Engineer: The target is an Hpt domain-containing protein from Shinella sp.

Target sequence: MDMNEIKEIFFQECEEQLAELESGLLKLNDGDRDPETVNAVFRAVHSIKGGAGAFGLDDLVSFAHVFETTLDCVRSNKLEPTQDVLKVMLKSADVLADLTNAARDGGSVDEARSRTLIRELEALAHGEVPAAAEAPAPKPAAAAPKAAAPAPVAVEKPPVNDEGFQP

Starting minibinder: EEELRRELEILEEIIEDLEERIEEMEEEIEETEEEIRRMPDDGEPAEALREKLRREERRLILLQIELRYHQEEYREIERELQ

Backbone model:
């Protein structure tokens, strides 16, 4: 009864589950409509969640739970797996992998990215539009001031293909 | 409320799947144990079977731990619906 060996087996199985997750999402992205494909993706995520919970990996559990809930919406035909939805899910698979590796090695992850994807996943699961229309910002002369300070916003257009779709 | 009931349905499916996988693993362990018992005293390839058995036993423990976690989650949600 060596719990360190059991935890190592959990992480080894996570590698297989993450591969199944990515493979299934790519099949859906290619147009696969077999409900078994969605079920396999769902099973991969809940297996990671269960082991993570047993070992007290709270960040991993929290992310996996939100991901699992959104996948259940796809499974139950409440959420159409469009390419935009699947892009969010593929990015979420990357974050799940990062959280798993950080838990294994004692590192940290990009919490802002993780939080953003949690919000996107929750919005998809509830059919909500992100950010309800707030009161419109007044912008009559906002373009007139030459204070370029608002311009140095980080560029947000990374290429999607950098996600590493390699099997 | 409706979300909690959906979560219970999901957990029931997960628990049932884990119970099936545990049963399958128990059968694999029995087969491996019987195979080891049938080896001759001088069967030095039996070390590979003993290693397989150790891996199977650790996987069984992991599955049992996962089952316990999900069963406890189920009970917590049941209490919230009371």
């Amino acid at each position: 009864m060596d719990m360190n060996e059991i935890k190592e087996i959990f992480f080894q199985e996570c590698e297989e589950q993450l591969a199944e997750l990515e493979s299934g999402l790519l099949k859906l992205n290619d147009g696969d409509r077999d409900p078994e494909t969605v079920n396999a993706v769902f099973r991969a995520v809940h297996s990671i969640k269960g082991g993570a919970g047993a070992f007290g990996l709270d960040d991993l559990v929290s992310f996996a739970h939100v991901f699992e809930t959104t996948l259940d919406c796809v499974r139950s035909n409440k959420l159409e797996p469009t390419q935009d939805v699947l892009k969010v899910m593929l990015k979420s698979a990357d974050v799940l992998a990062d959280l798993t590796n950080a838990a294994r090695d004692g590192g940290s992850v990009d919490e802002a990215r993780s939080r953003t994807l949690i919000r996107e996943l929750e919005a998809l699961a509830h059919g909500e539009v992100p950010a309800a229309a707030e009161a419109p910002a007044p912008k009559p002369a906002a373009a007139a001031p030459k204070a370029a300070a608002p311009a140095p916003v980080a560029v947000e257009k990374p290429p999607v293909n950098d996600e590493g779709f390699q099997p | 409320e409706e979300e909690l009931r959906r979560e219970l349905e999901i957990l029931e499916e997960i628990i049932e799947d884990l119970e099936e996988r545990i049963e399958e693993m128990e059968e694999e362990i029995e087969e491996t144990e019987e195979e080891i018992r049938r080896m001759p005293d001088d069967g030095e390839p039996a070390e590979a079977l003993r290693e397989k058995l150790r891996r199977e036993e650790r996987r069984l423990i992991l599955l049992q731990i996962e089952l316990r976690y999900h069963q406890e989650e189920y009970r917590e949600i049941e209490r919230e619906l009371q």

All structures and binding effects here are computed predictions, not laboratory measurements.

The first candidate carries p.Leu62Phe and p.Glu73Asp. Binder Leu62 rests against target Ile6, Ile9, Phe10 and Phe55, and binder Glu73 pairs with target Lys49. Do these mutations impair predicted binding?

Analyst: No, it is left intact, and the starting design stays the parent. Phe62 meets target Phe10 and Glu13, while Asp73 keeps the salt bridge. Binder Asp17 gains a bridge to target Arg43, but binder Arg58 loses some packing, so the changes may cancel.

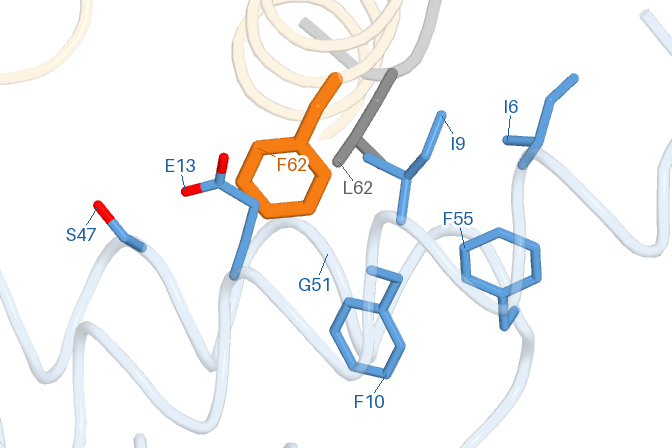
p.Leu62Phe near target Ile6, Ile9, Phe10 and Phe55, with the old side chain gray, the new one orange and target residues blue. Here and below, any dashes link polar atoms that lie close in one sampled model; some don't hold up in repeat predictions, and the text doesn't count them.

Engineer: Binder Glu3 grazes target His126, and binder Tyr69 lies over target Gly50 and Gly53. Do p.Glu3Ala and p.Tyr69Trp give the target a stronger predicted partner?

Analyst: No, an equivalent one, so neither is kept. Ala3 makes no lasting contact, and Trp69 covers only target Gly53. The larger ring seems to find no extra surface in this pose.

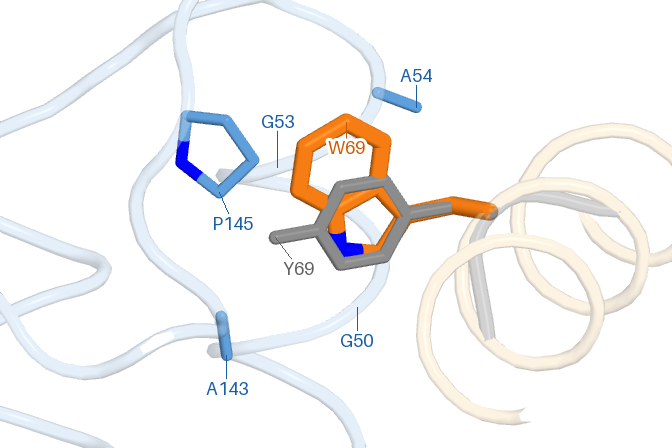
p.Tyr69Trp beside target Gly50, Gly53 and Ala54.

Engineer: Binder Ile14 touches target His46, and binder Ile61 touches target Ile6. True or false: p.Ile14Tyr with p.Ile61Leu weakens predicted binding.

Analyst: False; it barely shifts, and the parent stays. Both keep their partners, Tyr14 adds a hydrogen bond to target Ser47, and Leu61 reaches target Met1. Extra contacts evidently need not bring a gain.

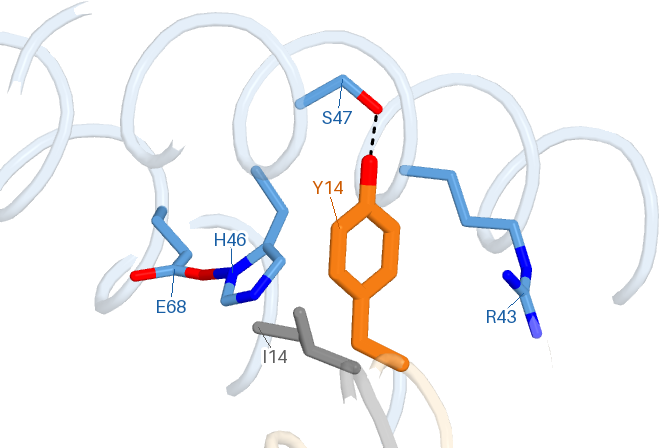
p.Ile14Tyr beside target His46 and Ser47.

Engineer: Next are p.Glu3Gln, p.Ile65Arg and p.Glu73Asp, where the old residues meet target His126, Ala54 and Lys49, respectively. Is modelled binding impaired?

Analyst: No, it holds level, and the parent is unchanged. Arg65 lies against target Met3 and hydrogen-bonds to the target's Ala54 backbone. That may offset Gln3 losing touch and Asp73 loosening its hold.

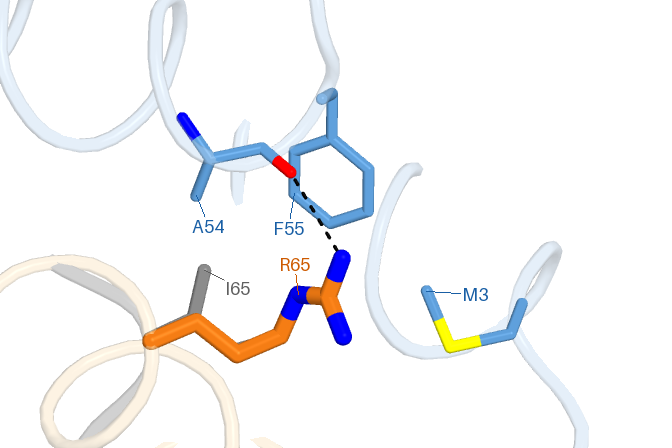
p.Ile65Arg near target Met3, Ala54 and Phe55.

Engineer: Binder Arg59 brushes target Ile9 and Glu13, while binder Tyr69 covers the target's glycines. Do p.Arg59Tyr and p.Tyr69Leu make a stronger predicted partner?

Analyst: No, a far weaker one, with no reliable placement on the target. Glycines leave backbone exposed, which a flat ring probably covers better than branched leucine, though either mutation could be responsible.

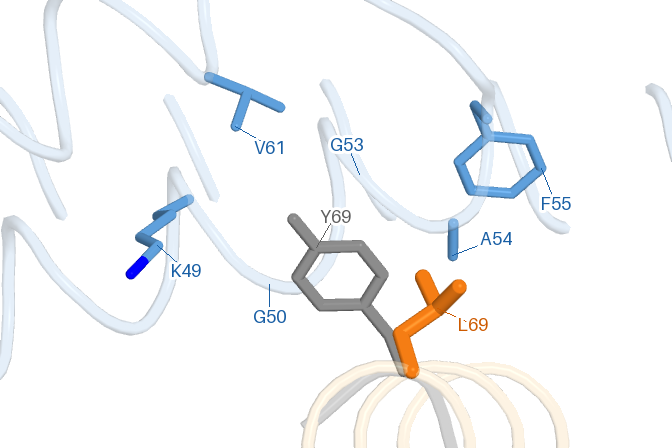
p.Tyr69Leu with target Gly50, Gly53 and Ala54.

Engineer: Binder Met25 has no lasting target contact, and binder Glu66 sits on target Gly51, near target Glu13. True or false: p.Met25Gln with p.Glu66Met weakens predicted binding.

Analyst: False, it strengthens, and this becomes the parent. The pose moves, with Met66 still on target Gly51 and Gln25 off the interface. Removing repulsion between two glutamates is a plausible reason, though the mutations are not tested separately.

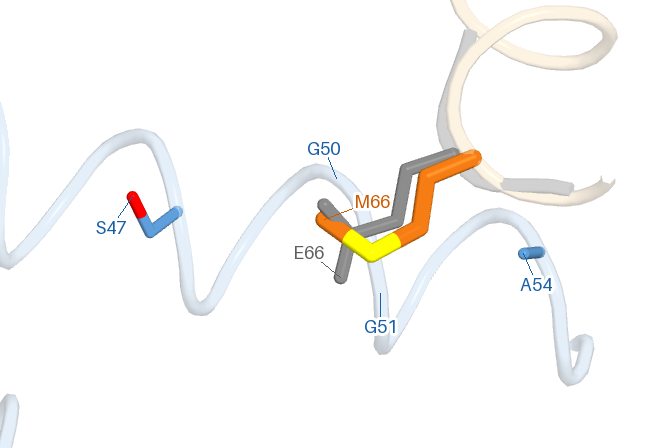
p.Glu66Met near target Gly50 and Gly51.

Engineer: Binder Glu7 skims target His65. Binder Arg58 lies along target Glu5, Ile6 and Ile9, forming a salt bridge with that glutamate. Do p.Glu7Asp and p.Arg58Ala impair predicted binding?

Analyst: Yes, so the parent stays. Asp7 loses touch, Ala58 reaches only target Met1, and binder Ile10 leaves target Asp72 as the pose shifts. Alanine probably cannot replace either arginine's charge or its long nonpolar stem.

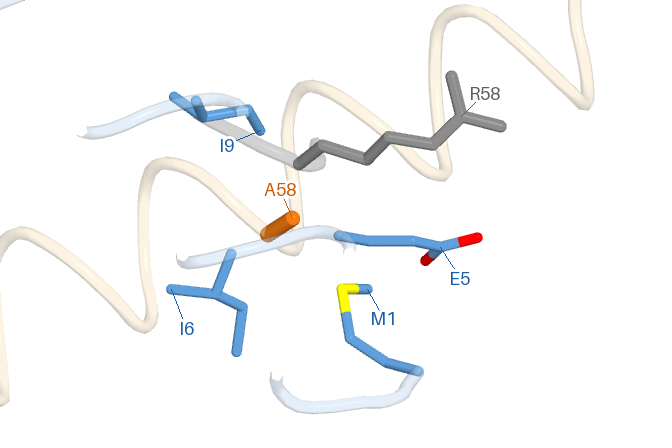
p.Arg58Ala near target Met1, Glu5, Ile6 and Ile9.

Engineer: Binder Ile10 nestles against target Phe42 and Asp72, and binder Tyr69 now spans target Gly50, Gly53 and Ala54. Do p.Ile10Glu and p.Tyr69Leu yield a stronger predicted partner?

Analyst: No, a much weaker one, with no dependable docking. Glu10 would put negative charge beside an aromatic ring and another acid, and position 69 again loses its ring. Both may hurt.

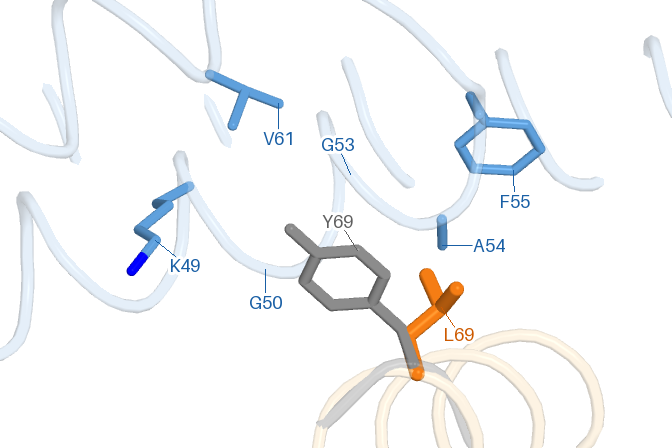
p.Tyr69Leu with target Lys49, Gly50, Gly53 and Ala54.

Engineer: Binder Glu7 still skims target His65, and binder Ile65 touches target Met3 and Ala54. True or false: p.Glu7Asp with p.Ile65Met weakens predicted binding.

Analyst: False, it strengthens, giving a new parent. Asp7 grazes target Thr69, and Met65 extends its packing to target Phe55, perhaps because an unbranched chain reaches farther. In the shifted pose, binder Asp17 and Arg21 also engage target Arg43 and Ser47, so the credit is uncertain.

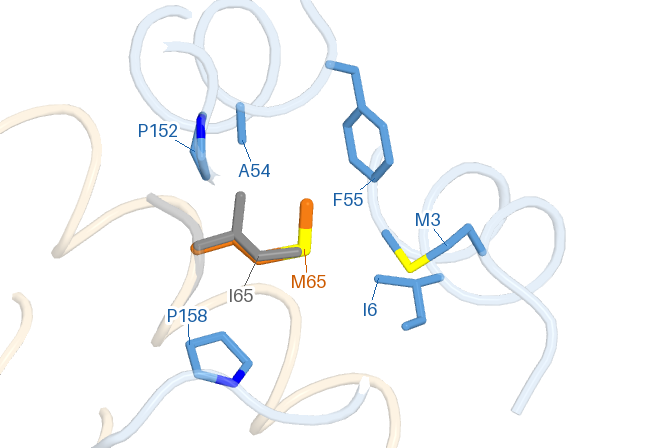
p.Ile65Met near target Met3, Ala54 and Phe55.

Engineer: What about p.Glu19Tyr, p.Tyr74Leu and p.Ile77Pro, at positions with no stable target contact? Is modelled binding impaired?

Analyst: Yes, and they are dropped. The new residues stay off the target too, but binder His70 meets target His46 and binder Asp17 loses its salt bridge. Proline may distort the second helix, acting indirectly.

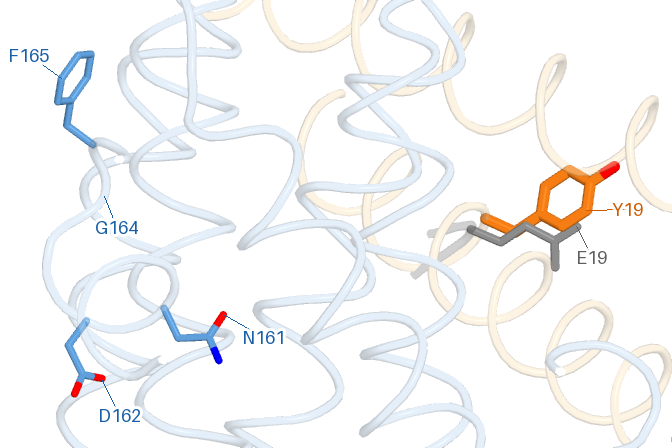
p.Glu19Tyr with target Asn161, Asp162 and Phe165.

Engineer: Binder Leu62 occupies the target's patch around Phe10, while binder Gln64 and Ile77 make no regular contact. Do p.Leu62His, p.Gln64Lys and p.Ile77Tyr give a stronger predicted partner?

Analyst: No, a far weaker one, whose position cannot be predicted with confidence. Polar histidine in that greasy patch is the likeliest cause, though it is not isolated.

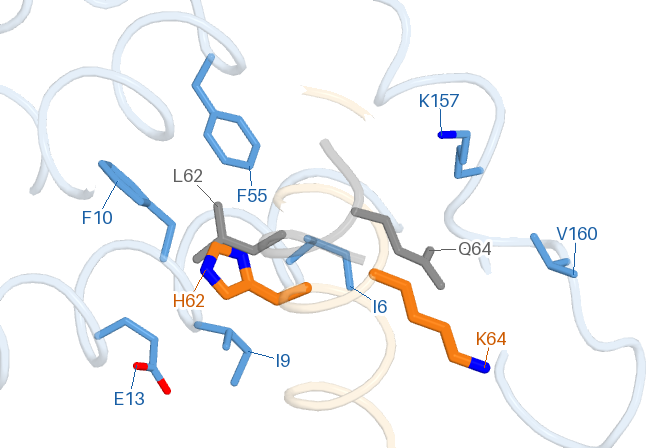
p.Leu62His and p.Gln64Lys with target Ile6, Ile9, Phe10 and Phe55.

Engineer: In this parent, binder Tyr69 rests on target Gly53, and binder Glu19 and Tyr74 are off the interface. True or false: p.Glu19Lys, p.Tyr69Arg and p.Tyr74Met weaken predicted binding.

Analyst: True, greatly. Arg69 touches target Gly53 and Ala54 and makes a backbone hydrogen bond, but the pose shifts, and binder Glu3 and Arg6 lose their bonds to target His126 and Asp72. A flexible, charged chain may be a poor substitute for the ring.

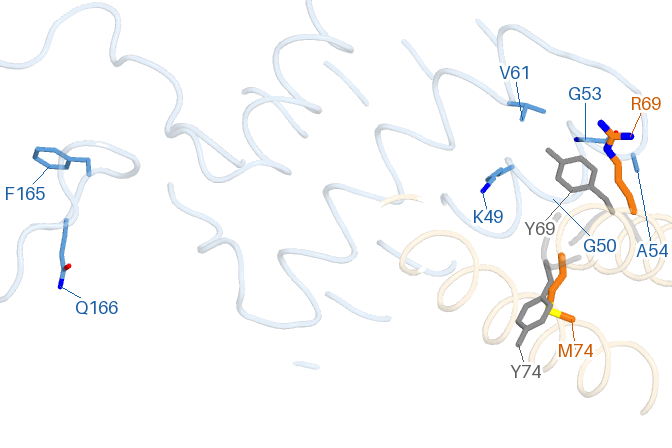
p.Tyr69Arg and p.Tyr74Met with target Lys49, Gly53 and Ala54.

Engineer: Binder Asp17 pairs with target Arg43, and binder Met65 contacts target Met3, Ala54 and Phe55. Do p.Asp17Ile and p.Met65Lys impair predicted binding?

Analyst: Yes, severely, leaving no trustworthy pose. The pair removes a salt bridge and brings charge to a nonpolar patch. Arginine was tolerated at position 65 earlier, so charge alone may not explain it.

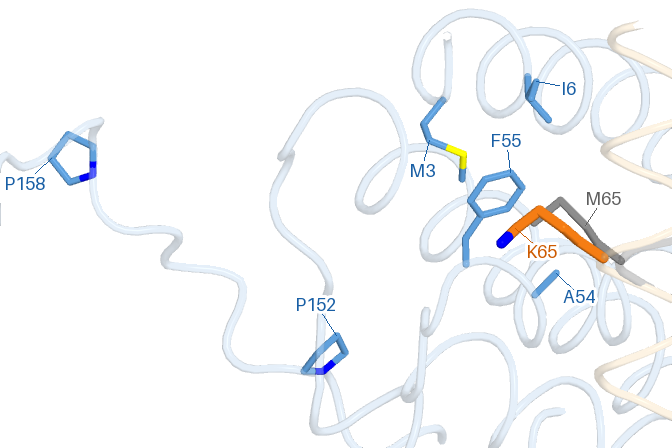
p.Met65Lys with target Met3, Ala54 and Phe55.

Engineer: Binder Ile61 touches target Met1 and Ile6, binder Leu62 sits in its patch, and binder Ile77 has no target partner. Do p.Ile61Thr, p.Leu62Met and p.Ile77Val make a stronger predicted partner?

Analyst: No, a weaker one, so the parent stays. The pose shifts, Thr61 loses target Met1, and Met62 trades target Ile6 for Glu13. Poorer nonpolar packing may outweigh new contacts from binder Arg55 and Arg59 to target Ile9.

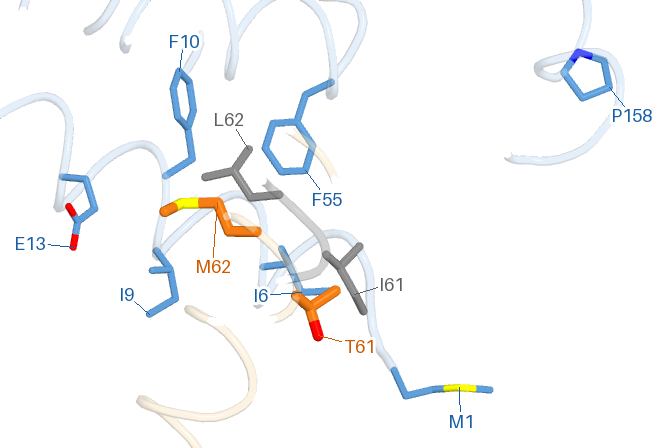
p.Leu62Met and p.Ile61Thr near target Met1, Ile6, Ile9 and Phe10.

Engineer: Binder Glu13 bridges to target Arg75, and binder Tyr69 lies on target Gly53. True or false: p.Glu13Gln with p.Tyr69Asn weakens predicted binding.

Analyst: True, by a wide margin. Gln13 merely brushes target Arg43, Asn69 makes no lasting contact, and the binder shifts. Losing a charge pair and the ring together probably loosens both helices from the target.

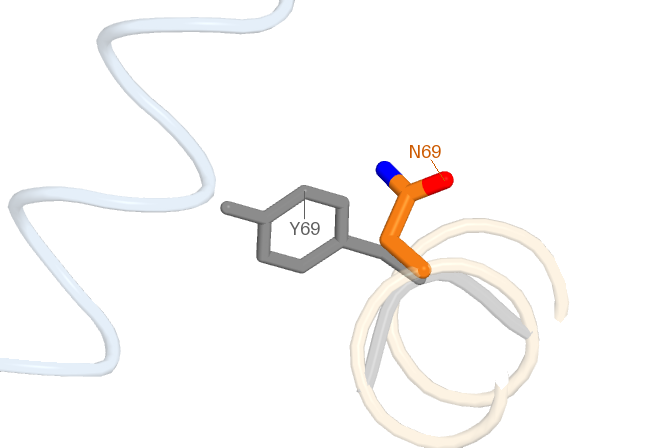
p.Tyr69Asn, with no target residue close enough to draw.

Engineer: Binder Ile14 leans on target His46, binder Glu57 has no target partner, and binder Tyr69 covers target Gly53. Do p.Ile14Gly, p.Glu57Gln and p.Tyr69Trp impair predicted binding?

Analyst: No, they improve it greatly, and this is the new parent. Trp69 spreads across target Lys49, Gly50, Gly53 and Ala54, hydrogen-bonding to the Gly53 backbone. Gly14 only grazes target His46, which now hydrogen-bonds to binder His70, and Gln57 stays clear. Binder Arg6, Asp17 and Arg21 lose their polar links. Tryptophan brought no gain earlier, so perhaps the room left by Gly14, or the inherited methionines, lets it settle into this shifted pose.

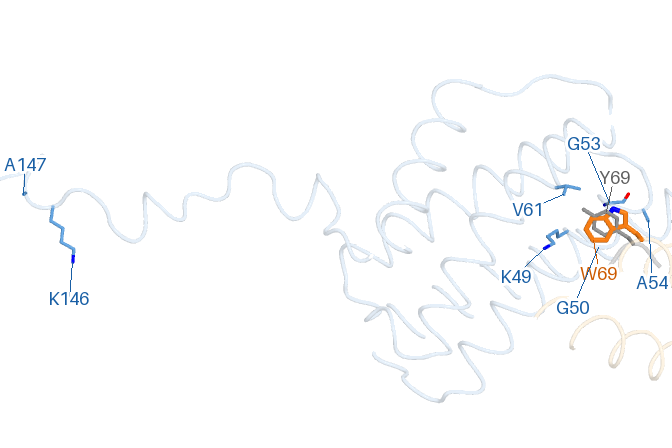
p.Tyr69Trp beside target Lys49, Gly50, Gly53 and Ala54.

Engineer: Neither binder Ile36 nor binder Glu47 holds on to the target. Do p.Ile36Val and p.Glu47Arg give a stronger predicted partner?

Analyst: No, an equivalent one, and the parent stays. Both remain outside the interface, which probably explains it, although binder Arg54 gains a salt bridge to target Glu5.

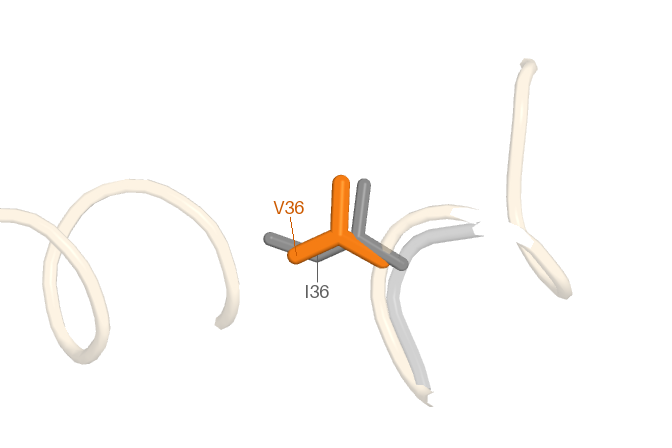
p.Ile36Val, with no target residue near enough to show.

Engineer: Which design is best overall?

Analyst: The current parent, carrying p.Glu7Asp, p.Ile14Gly, p.Met25Gln, p.Glu57Gln, p.Ile65Met, p.Glu66Met and p.Tyr69Trp. It is predicted to bind far better than the start, with a confidently modelled interface.

Its sequence: EEELRRDLEILEEGIEDLEERIEEQEEEIEETEEEIRRMPDDGEPAEALREKLRREQRRLILLQMMLRWHQEEYREIERELQ

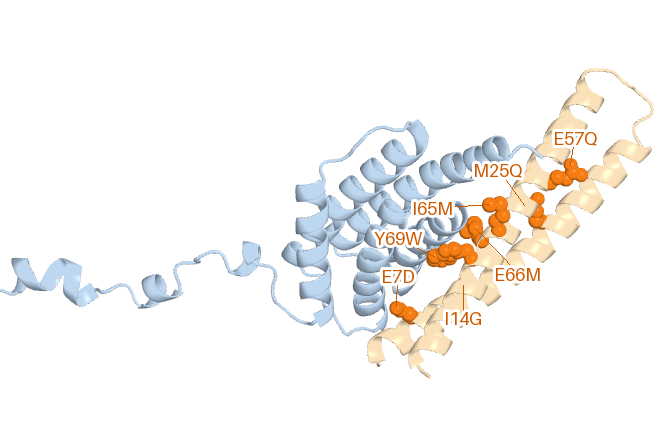
The whole final complex, with the target pale blue, the binder pale orange and side chains that differ from the start as orange spheres.

Engineer: What does this target want from a binder?

Analyst: The predictions favor nonpolar side chains at binder positions 61, 62 and 65, covering target Met1, Met3, Ile6, Ile9, Phe10 and Phe55. The target's surface from Gly50 to Ala54 suits uncharged Met66 and an aromatic ring at binder position 69, best as tryptophan in the design that also has Gly14. Binder Ile10 covers target Phe42. Around these, binder Glu13, Arg58 and Arg59 pair with target Arg75, Glu5 and Glu13, respectively, and binder His70 hydrogen-bonds to target His46.

The predictions argue against losing the ring at binder position 69, shortening Arg58, or placing an acid at 10 or 66, histidine at 62, lysine at 65 or proline in the second helix. Every candidate combines mutations, so these individual preferences remain inferences.